User: A loop phenylalanine sits among the aliphatic side chains of a site on an ASCH domain-containing protein from Enterobacterales. What does this site want from a minibinder?

Target: MISKEILAAKYPTAVYAAFGDSSELADELAELIASGVKTGSCGSLAGCIEENAFPVIGAYGIVENGSGVPVCVIRTTRLHLLRFSEMTDELARKEREGDLSLDYWKKEHQRFFEGEGTFTEDMEVIFEEFSLIERIQ

Starting binder: SNEEFDLDALRAVARKTFEEEGETDENIRTSLFDQYVLQLIQEFQKGKTMSEIKALLAEKIRRGVAAIRAGEPYVDIFQ

Predicted complex (target, then binder):
Amino acid sequence: MISKEILAAKYPTAVYAAFGDSSELADELAELIASGVKTGSCGSLAGCIEENAFPVIGAYGIVENGSGVPVCVIRTTRLHLLRFSEMTDELARKEREGDLSLDYWKKEHQRFFEGEGTFTEDMEVIFEEFSLIERIQ
Amino acid sequence: SNEEFDLDALRAVARKTFEEEGETDENIRTSLFDQYVLQLIQEFQKGKTMSEIKALLAEKIRRGVAAIRAGEPYVDIFQ
Repeated sequence: MISKEILAAKYPTAVYAAFGDSSELADELAELIASGVKTGSCGSLAGCIEENAFPVIGAYGIVENGSGVPVCVIRTTRLHLLRFSEMTDELARKEREGDLSLDYWKKEHQRFFEGEGTFTEDMEVIFEEFSLIERIQ
Repeated sequence: SNEEFDLDALRAVARKTFEEEGETDENIRTSLFDQYVLQLIQEFQKGKTMSEIKALLAEKIRRGVAAIRAGEPYVDIFQ
């Protein structure tokens, strides 16, 4: 297991984050990312503004599981600023959710954004694409 | 500023600027636009006007296209 000091020295600017809204989902999504099959994630522009937290192409991220343990390092490779209604099958599939369909993606994200208080069909979203750099083991 | 951030106006500025620069690769266009707009949203929050934001976007796009053509690694352009 890599120490926190070695990880921080190797990736001094990385942002640590878990994906998902529960510990169980965070575990599942972290494994999908660490296997290299999940290469995308979507959030709202309004949320990024509210938290003053914007993804940057070329930036490193350290993915945590549901227990807060780092499991892998990713690097942002692309950003897509688009309206919710403009989401595509291709991008939605990269999140590896449910049956991988755009319909499933829209239902799941509409529920998420409604809980956030941001949902409209024409809301701006940021779809982030990333590559697996290494597993933390 | 009493202005609202006008993303559609910025899409129009970007389209014109990419056309002027002869950049037709949609992956490059999308990546430059989306990253620069996120940077410019932060400048807008600091008080820049939409007129200033439009001019900055055009300048950033021209410099980004030039950097790509000069062989800078794509992921490093935004560092």

Model: The starting binder, our first reference, lays its second helix across target F54 and L81, while its tail loop reaches target I57 and R75. Every structure here, and every gain, loss or tie, is a computational estimate rather than a measurement.

User: What does the binder mutation L38Y do?

Model: Predicted affinity is far lower. L38 nestles against target F54 and I126, whereas the mutant cannot be placed reliably. A bulky ring with a hydroxyl may fit this greasy patch poorly.

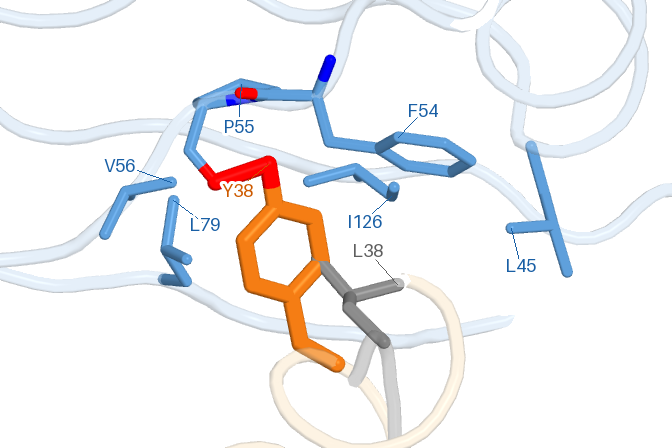
L38Y near target F54 and I126, with the old side chain gray, the new one orange and target residues blue. Each close-up shows one of several predicted models, with close polar atoms joined by dashes; the description keeps to bonds found in a majority of the models.

User: And R11A, in the first helix?

Model: It is predicted to destabilize the complex greatly. R11 only grazes target L81, and the mutant has no trustworthy pose, so the contacts don't explain the loss.

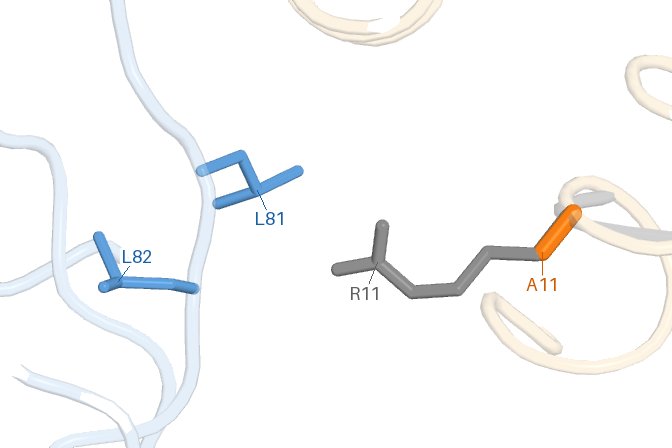
R11A overlaid on the reference pose, beside target L81 and L82.

User: What about F78Y in the tail?

Model: The modelled interaction gets much weaker. Binder F78 rests on target I57, but with tyrosine the docking becomes uncertain. The added hydroxyl may be costly to bury there.

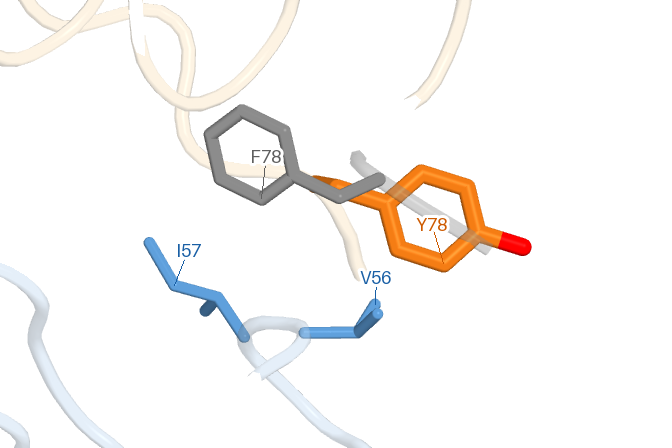
F78Y beside target V56 and I57.

User: How does L38K fare?

Model: This mutant is predicted to bind far more weakly and has no dependable placement. Lysine probably suffers from bringing a charge to where leucine meets the nonpolar target F54 and I126.

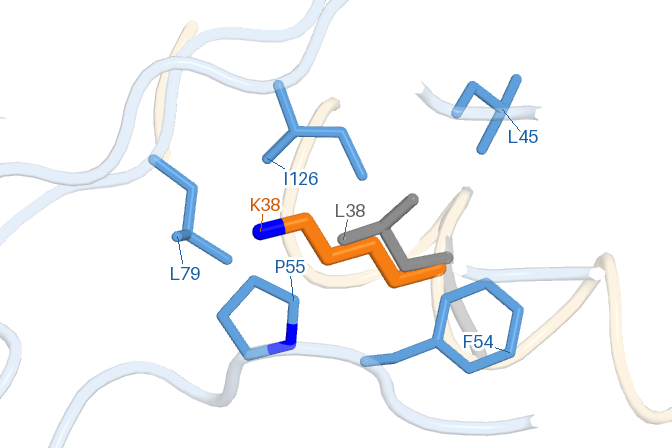
L38K overlaid on the reference pose, near target F54 and I126.

User: What happens with L7A+N27R?

Model: Predicted affinity is about the same, so the reference stays. Alanine gives up L7's contacts with target L81 and E124. On the second helix, N27 only brushes target R78, while arginine lies against it despite their like charges. The effects could be small or could cancel.

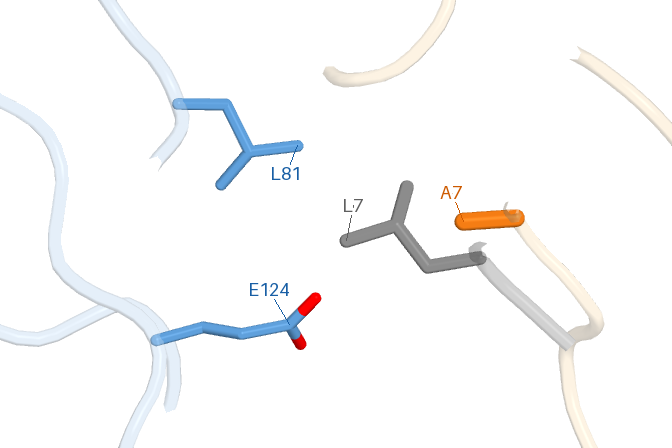
L7A beside target L81 and E124.

User: And Y74V+V75N?

Model: The pair is predicted to be very harmful. In the reference tail, Y74 leans on target I57 and V75 on target R75; the mutant yields no convincing complex. Lost nonpolar contact is a plausible cause, though neither mutation can be singled out.

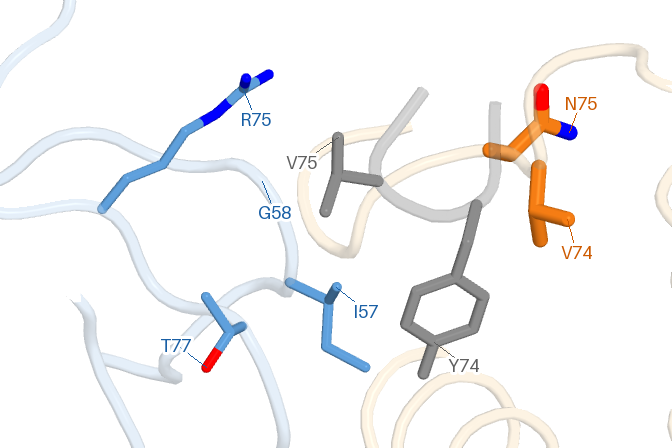
Y74V+V75N overlaid on the reference pose, near target I57, G58, R75 and T77.

User: What does Y74L do?

Model: The modelled interaction gets much stronger, and this mutant becomes the reference. Tyrosine sits against target I57, whereas leucine only skims target I57 and T77, and binder V75 gains contact with target G58. Perhaps the smaller side chain lets the tail settle better.

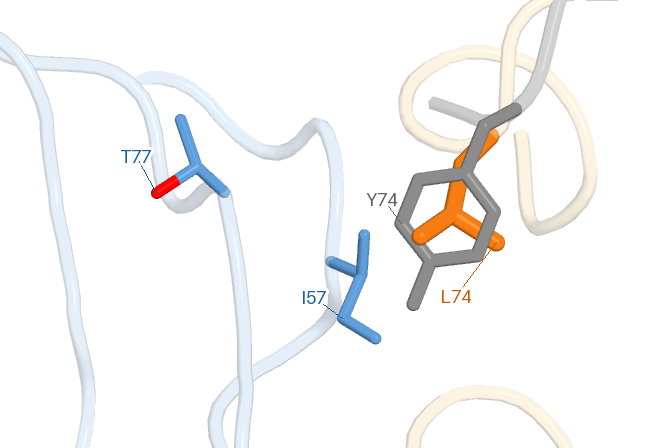
Y74L beside target I57 and T77.

User: What about R15K?

Model: It is predicted to be harmless, with no gain to carry forward. Neither side chain at this first-helix position keeps in touch with the target.

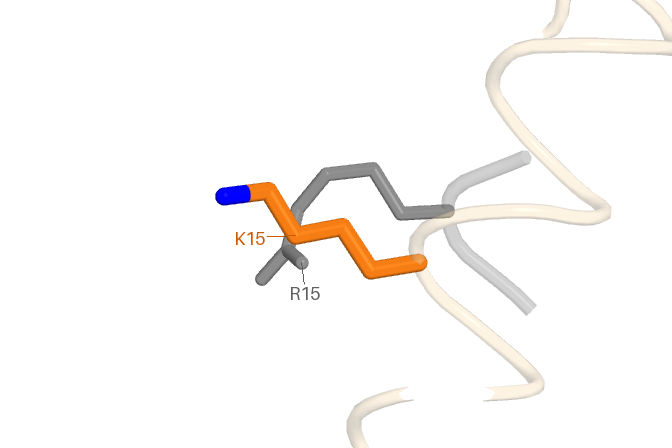
R15K, with no target residue close enough to draw.

User: How about L38E+Q79E?

Model: Predicted affinity falls sharply, and no reliable pose emerges. In the reference, L38 contacts target F54, P55 and I126, while binder Q79 touches target G58 and hydrogen-bonds to the target's I57 backbone. A carboxylate in the hydrophobic patch is a likely problem, but it isn't isolated here.

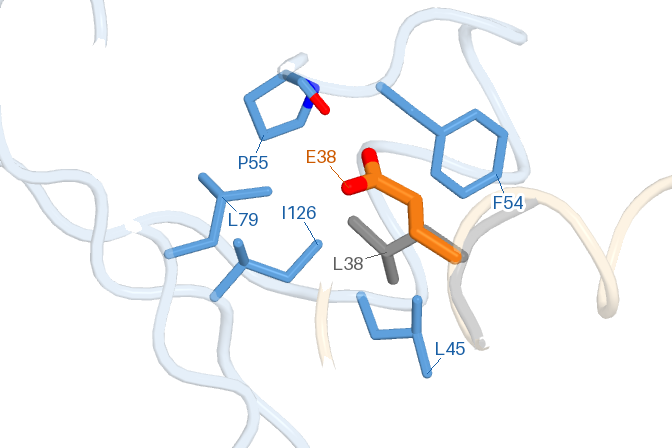
L38E overlaid on the reference pose, near target F54, P55 and I126.

User: And Q35F, on the second helix?

Model: It is predicted to destabilize the complex severely, leaving its geometry unclear. Q35 hydrogen-bonds to the backbone of target P55 and I57 and lies against target V56 and L79. Phenylalanine cannot make those bonds, which probably accounts for the loss.

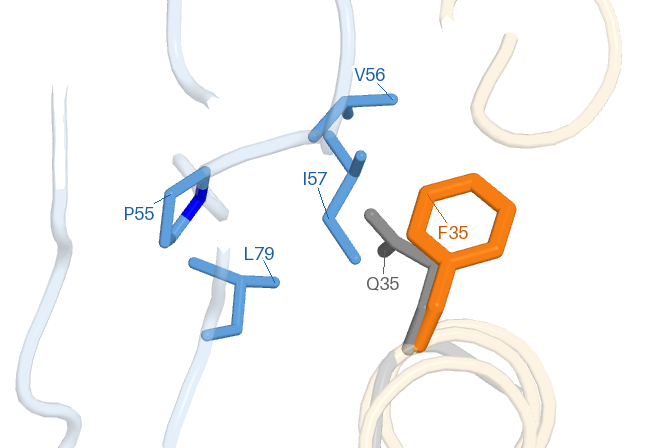
Q35F overlaid on the reference pose, near target P55, V56, I57 and L79.

User: What comes of T30Q+D34Y?

Model: The mutant is predicted to bind more weakly. Binder position 30 stays marginal, brushing target R78 and now H80. Tyrosine covers target L79, H80 and L81 but lacks D34's hydrogen bond to the L81 backbone. Binder S31, Q35 and V37 also lose contacts with target R78, L79 and L81 respectively, suggesting that added bulk disturbs the helix's seating.

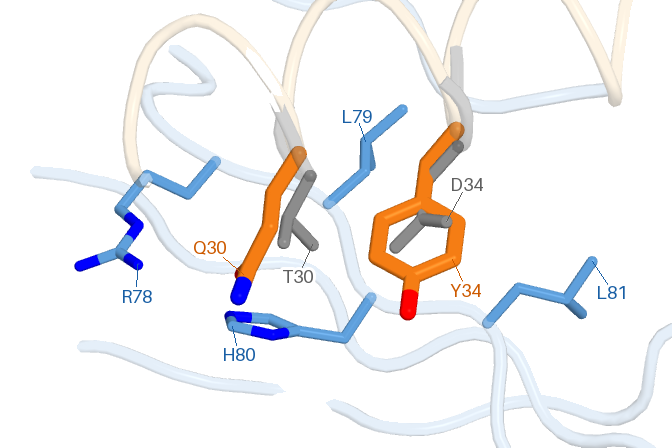
T30Q+D34Y along target R78, L79, H80 and L81.

User: What about L38F+D76G?

Model: The modelled interaction gets far weaker, with no credible docking. Glycine removes the tail's salt bridge to target R75, and a ring replaces the leucine that meets target F54, P55 and I126. Either or both could be responsible.

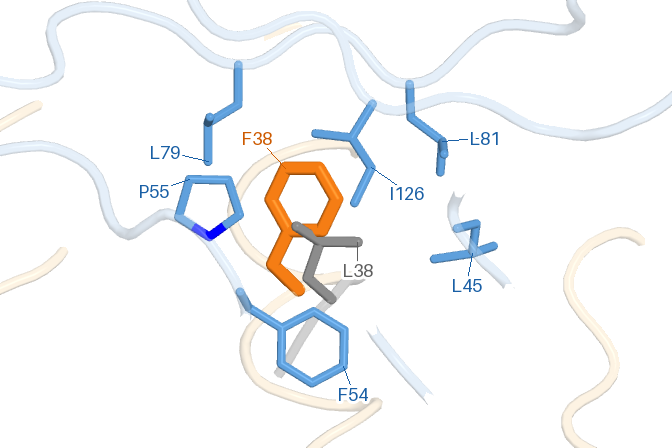
L38F near target L45, F54, P55 and I126.

User: How does D34E do?

Model: Predicted affinity is lower. Glutamate keeps aspartate's contacts and reaches target L79, and binder R11 gains a hydrogen bond to the target's L81 backbone. However, binder S31 loses its bond to target R78, and binder Q35 leaves target L79. The longer side chain may hold the helix off this strand.

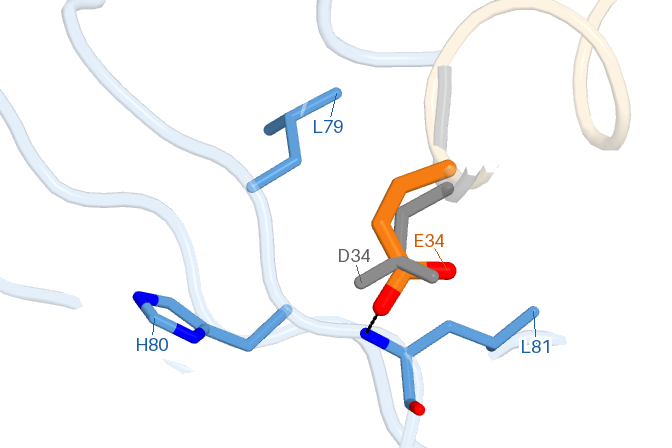
D34E beside target L79, H80 and L81.

User: And Q35Y+L38Y?

Model: Together they are predicted to be very harmful, and the binder's position becomes uncertain. The mutant replaces both the amide that bonds to target P55 and I57 and the leucine against target F54. L38Y alone is already costly in the starting design, so Q35Y's share is unknown.

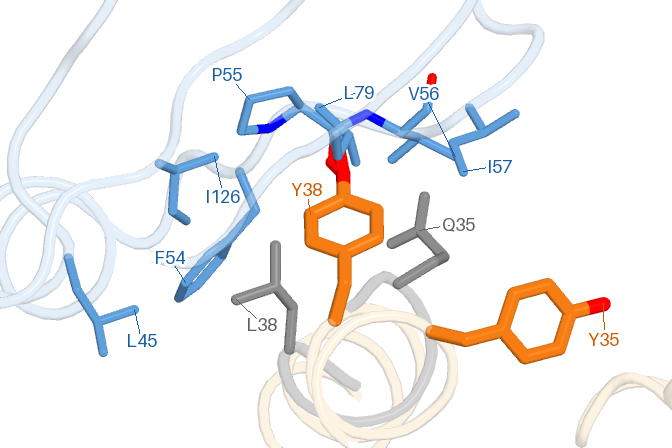
Q35Y+L38Y near target F54, P55, V56 and I57.

User: What does D34A+I53L do?

Model: This mutant is predicted to bind much more tightly and becomes the reference, retaining Y74L. Alanine gives up the hydrogen bond to the target's L81 backbone but fits against target L79, H80 and L81. Binder S31 switches its hydrogen bond from target R78 to the target's L79 backbone. Binder R11 gains a salt bridge with target E124, though it also approaches the like-charged target R83. A small residue at 34 plausibly lets the helix sit closer. Binder position 53, on the third helix, has no lasting target contact either way, but its contribution can't be excluded.

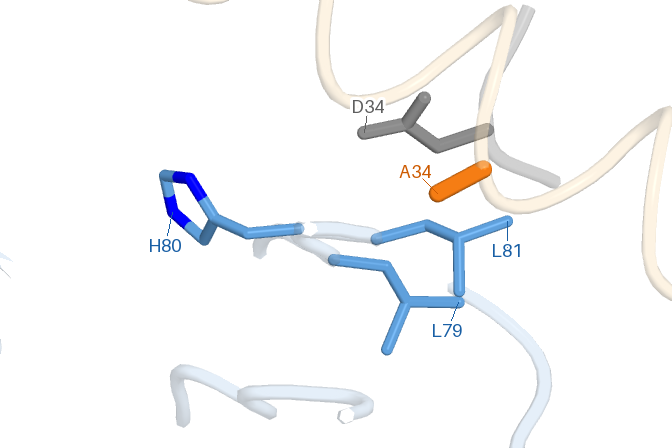
D34A beside target L79, H80 and L81.

User: What about A34V?

Model: It is predicted to destabilize the complex. Valine still meets target L79, H80 and L81, but binder D8 loses its salt bridge with target R83, and binder S31 its bond to the target's L79 backbone. Although binder R11 moves clear of R83, the branched side chain seems too large for close seating.

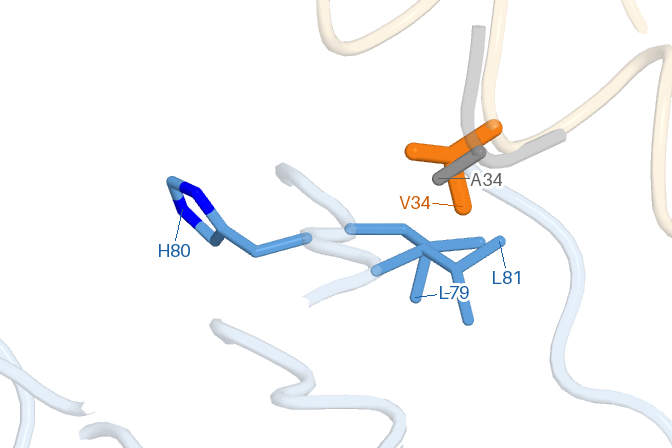
A34V beside target L79, H80 and L81.

User: And L7V+Q79R?

Model: The modelled interaction is essentially unchanged, and the reference stands. Valine keeps L7's contact with target E124 but loses target L81, which binder F33 now touches. Binder Q79 only skirts target I57, G58, A59 and R75 in this reference, and arginine finds no stable partner, so both positions appear tolerant.

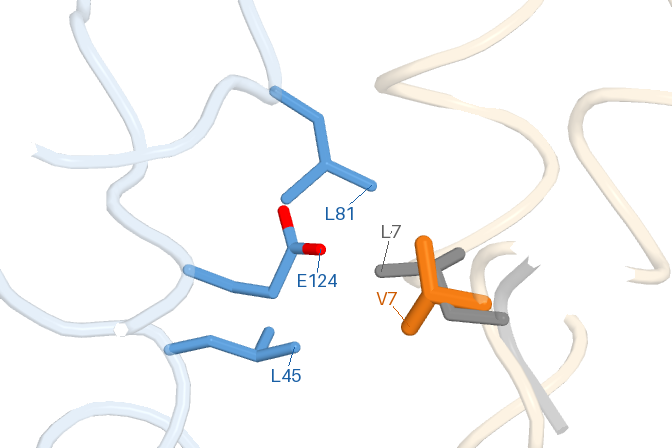
L7V near target L45, L81 and E124.

User: How does L38K+Q79F fare?

Model: Predicted affinity is lower. Lysine still touches target F54 but lacks leucine's contacts with target P55 and I126. Binder I41 comes away from target L45 and F54, and binder Q42 from F54. The new phenylalanine lies on target V56, G58 and A59, and binder S31 gains a backbone-to-backbone bond with target L79, apparently too little to offset the loosened hydrophobic patch.

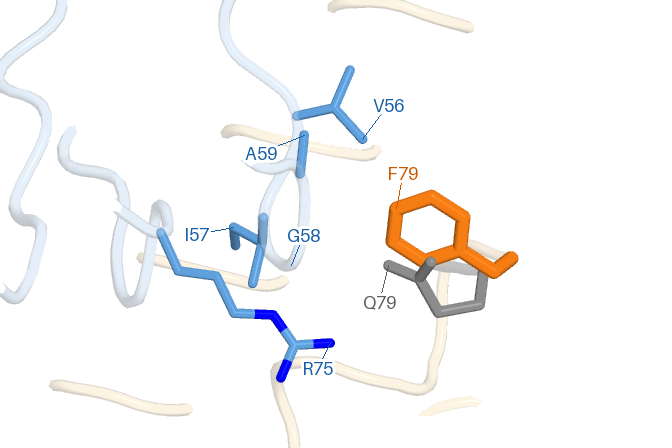
Q79F near target V56, I57, G58 and A59.

User: Which design is best overall?

Model: The one carrying D34A+I53L+Y74L, whose predicted affinity is far higher than the start's and whose interface is modelled with confidence.

Its sequence: SNEEFDLDALRAVARKTFEEEGETDENIRTSLFAQYVLQLIQEFQKGKTMSELKALLAEKIRRGVAAIRAGEPLVDIFQ

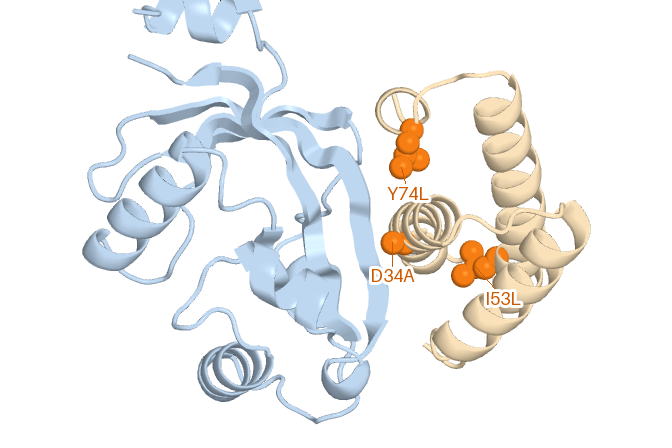
The whole final complex, with the target pale blue, the binder pale orange and D34A, I53L and Y74L as orange spheres.

User: So what does this target want?

Model: The predictions favor a helix seated closely on the target strand from L79 to L81. That means a small alanine at binder position 34, Q35 bonding to the backbone of target P55 and I57, and L38 and I41 covering the hydrophobic patch around target F54. On the first helix, they favor keeping R11 and D8, which pair with target E124 and R83 respectively. In the tail, they favor leucine over tyrosine at 74, V75 and the acidic D76 against target R75, and F78 on target I57.

Binder positions 7 and 15 look forgiving. The predictions argue against larger side chains at 34, aromatic ones at 35, aromatic or charged ones at 38, alanine at 11 and an added hydroxyl at 78.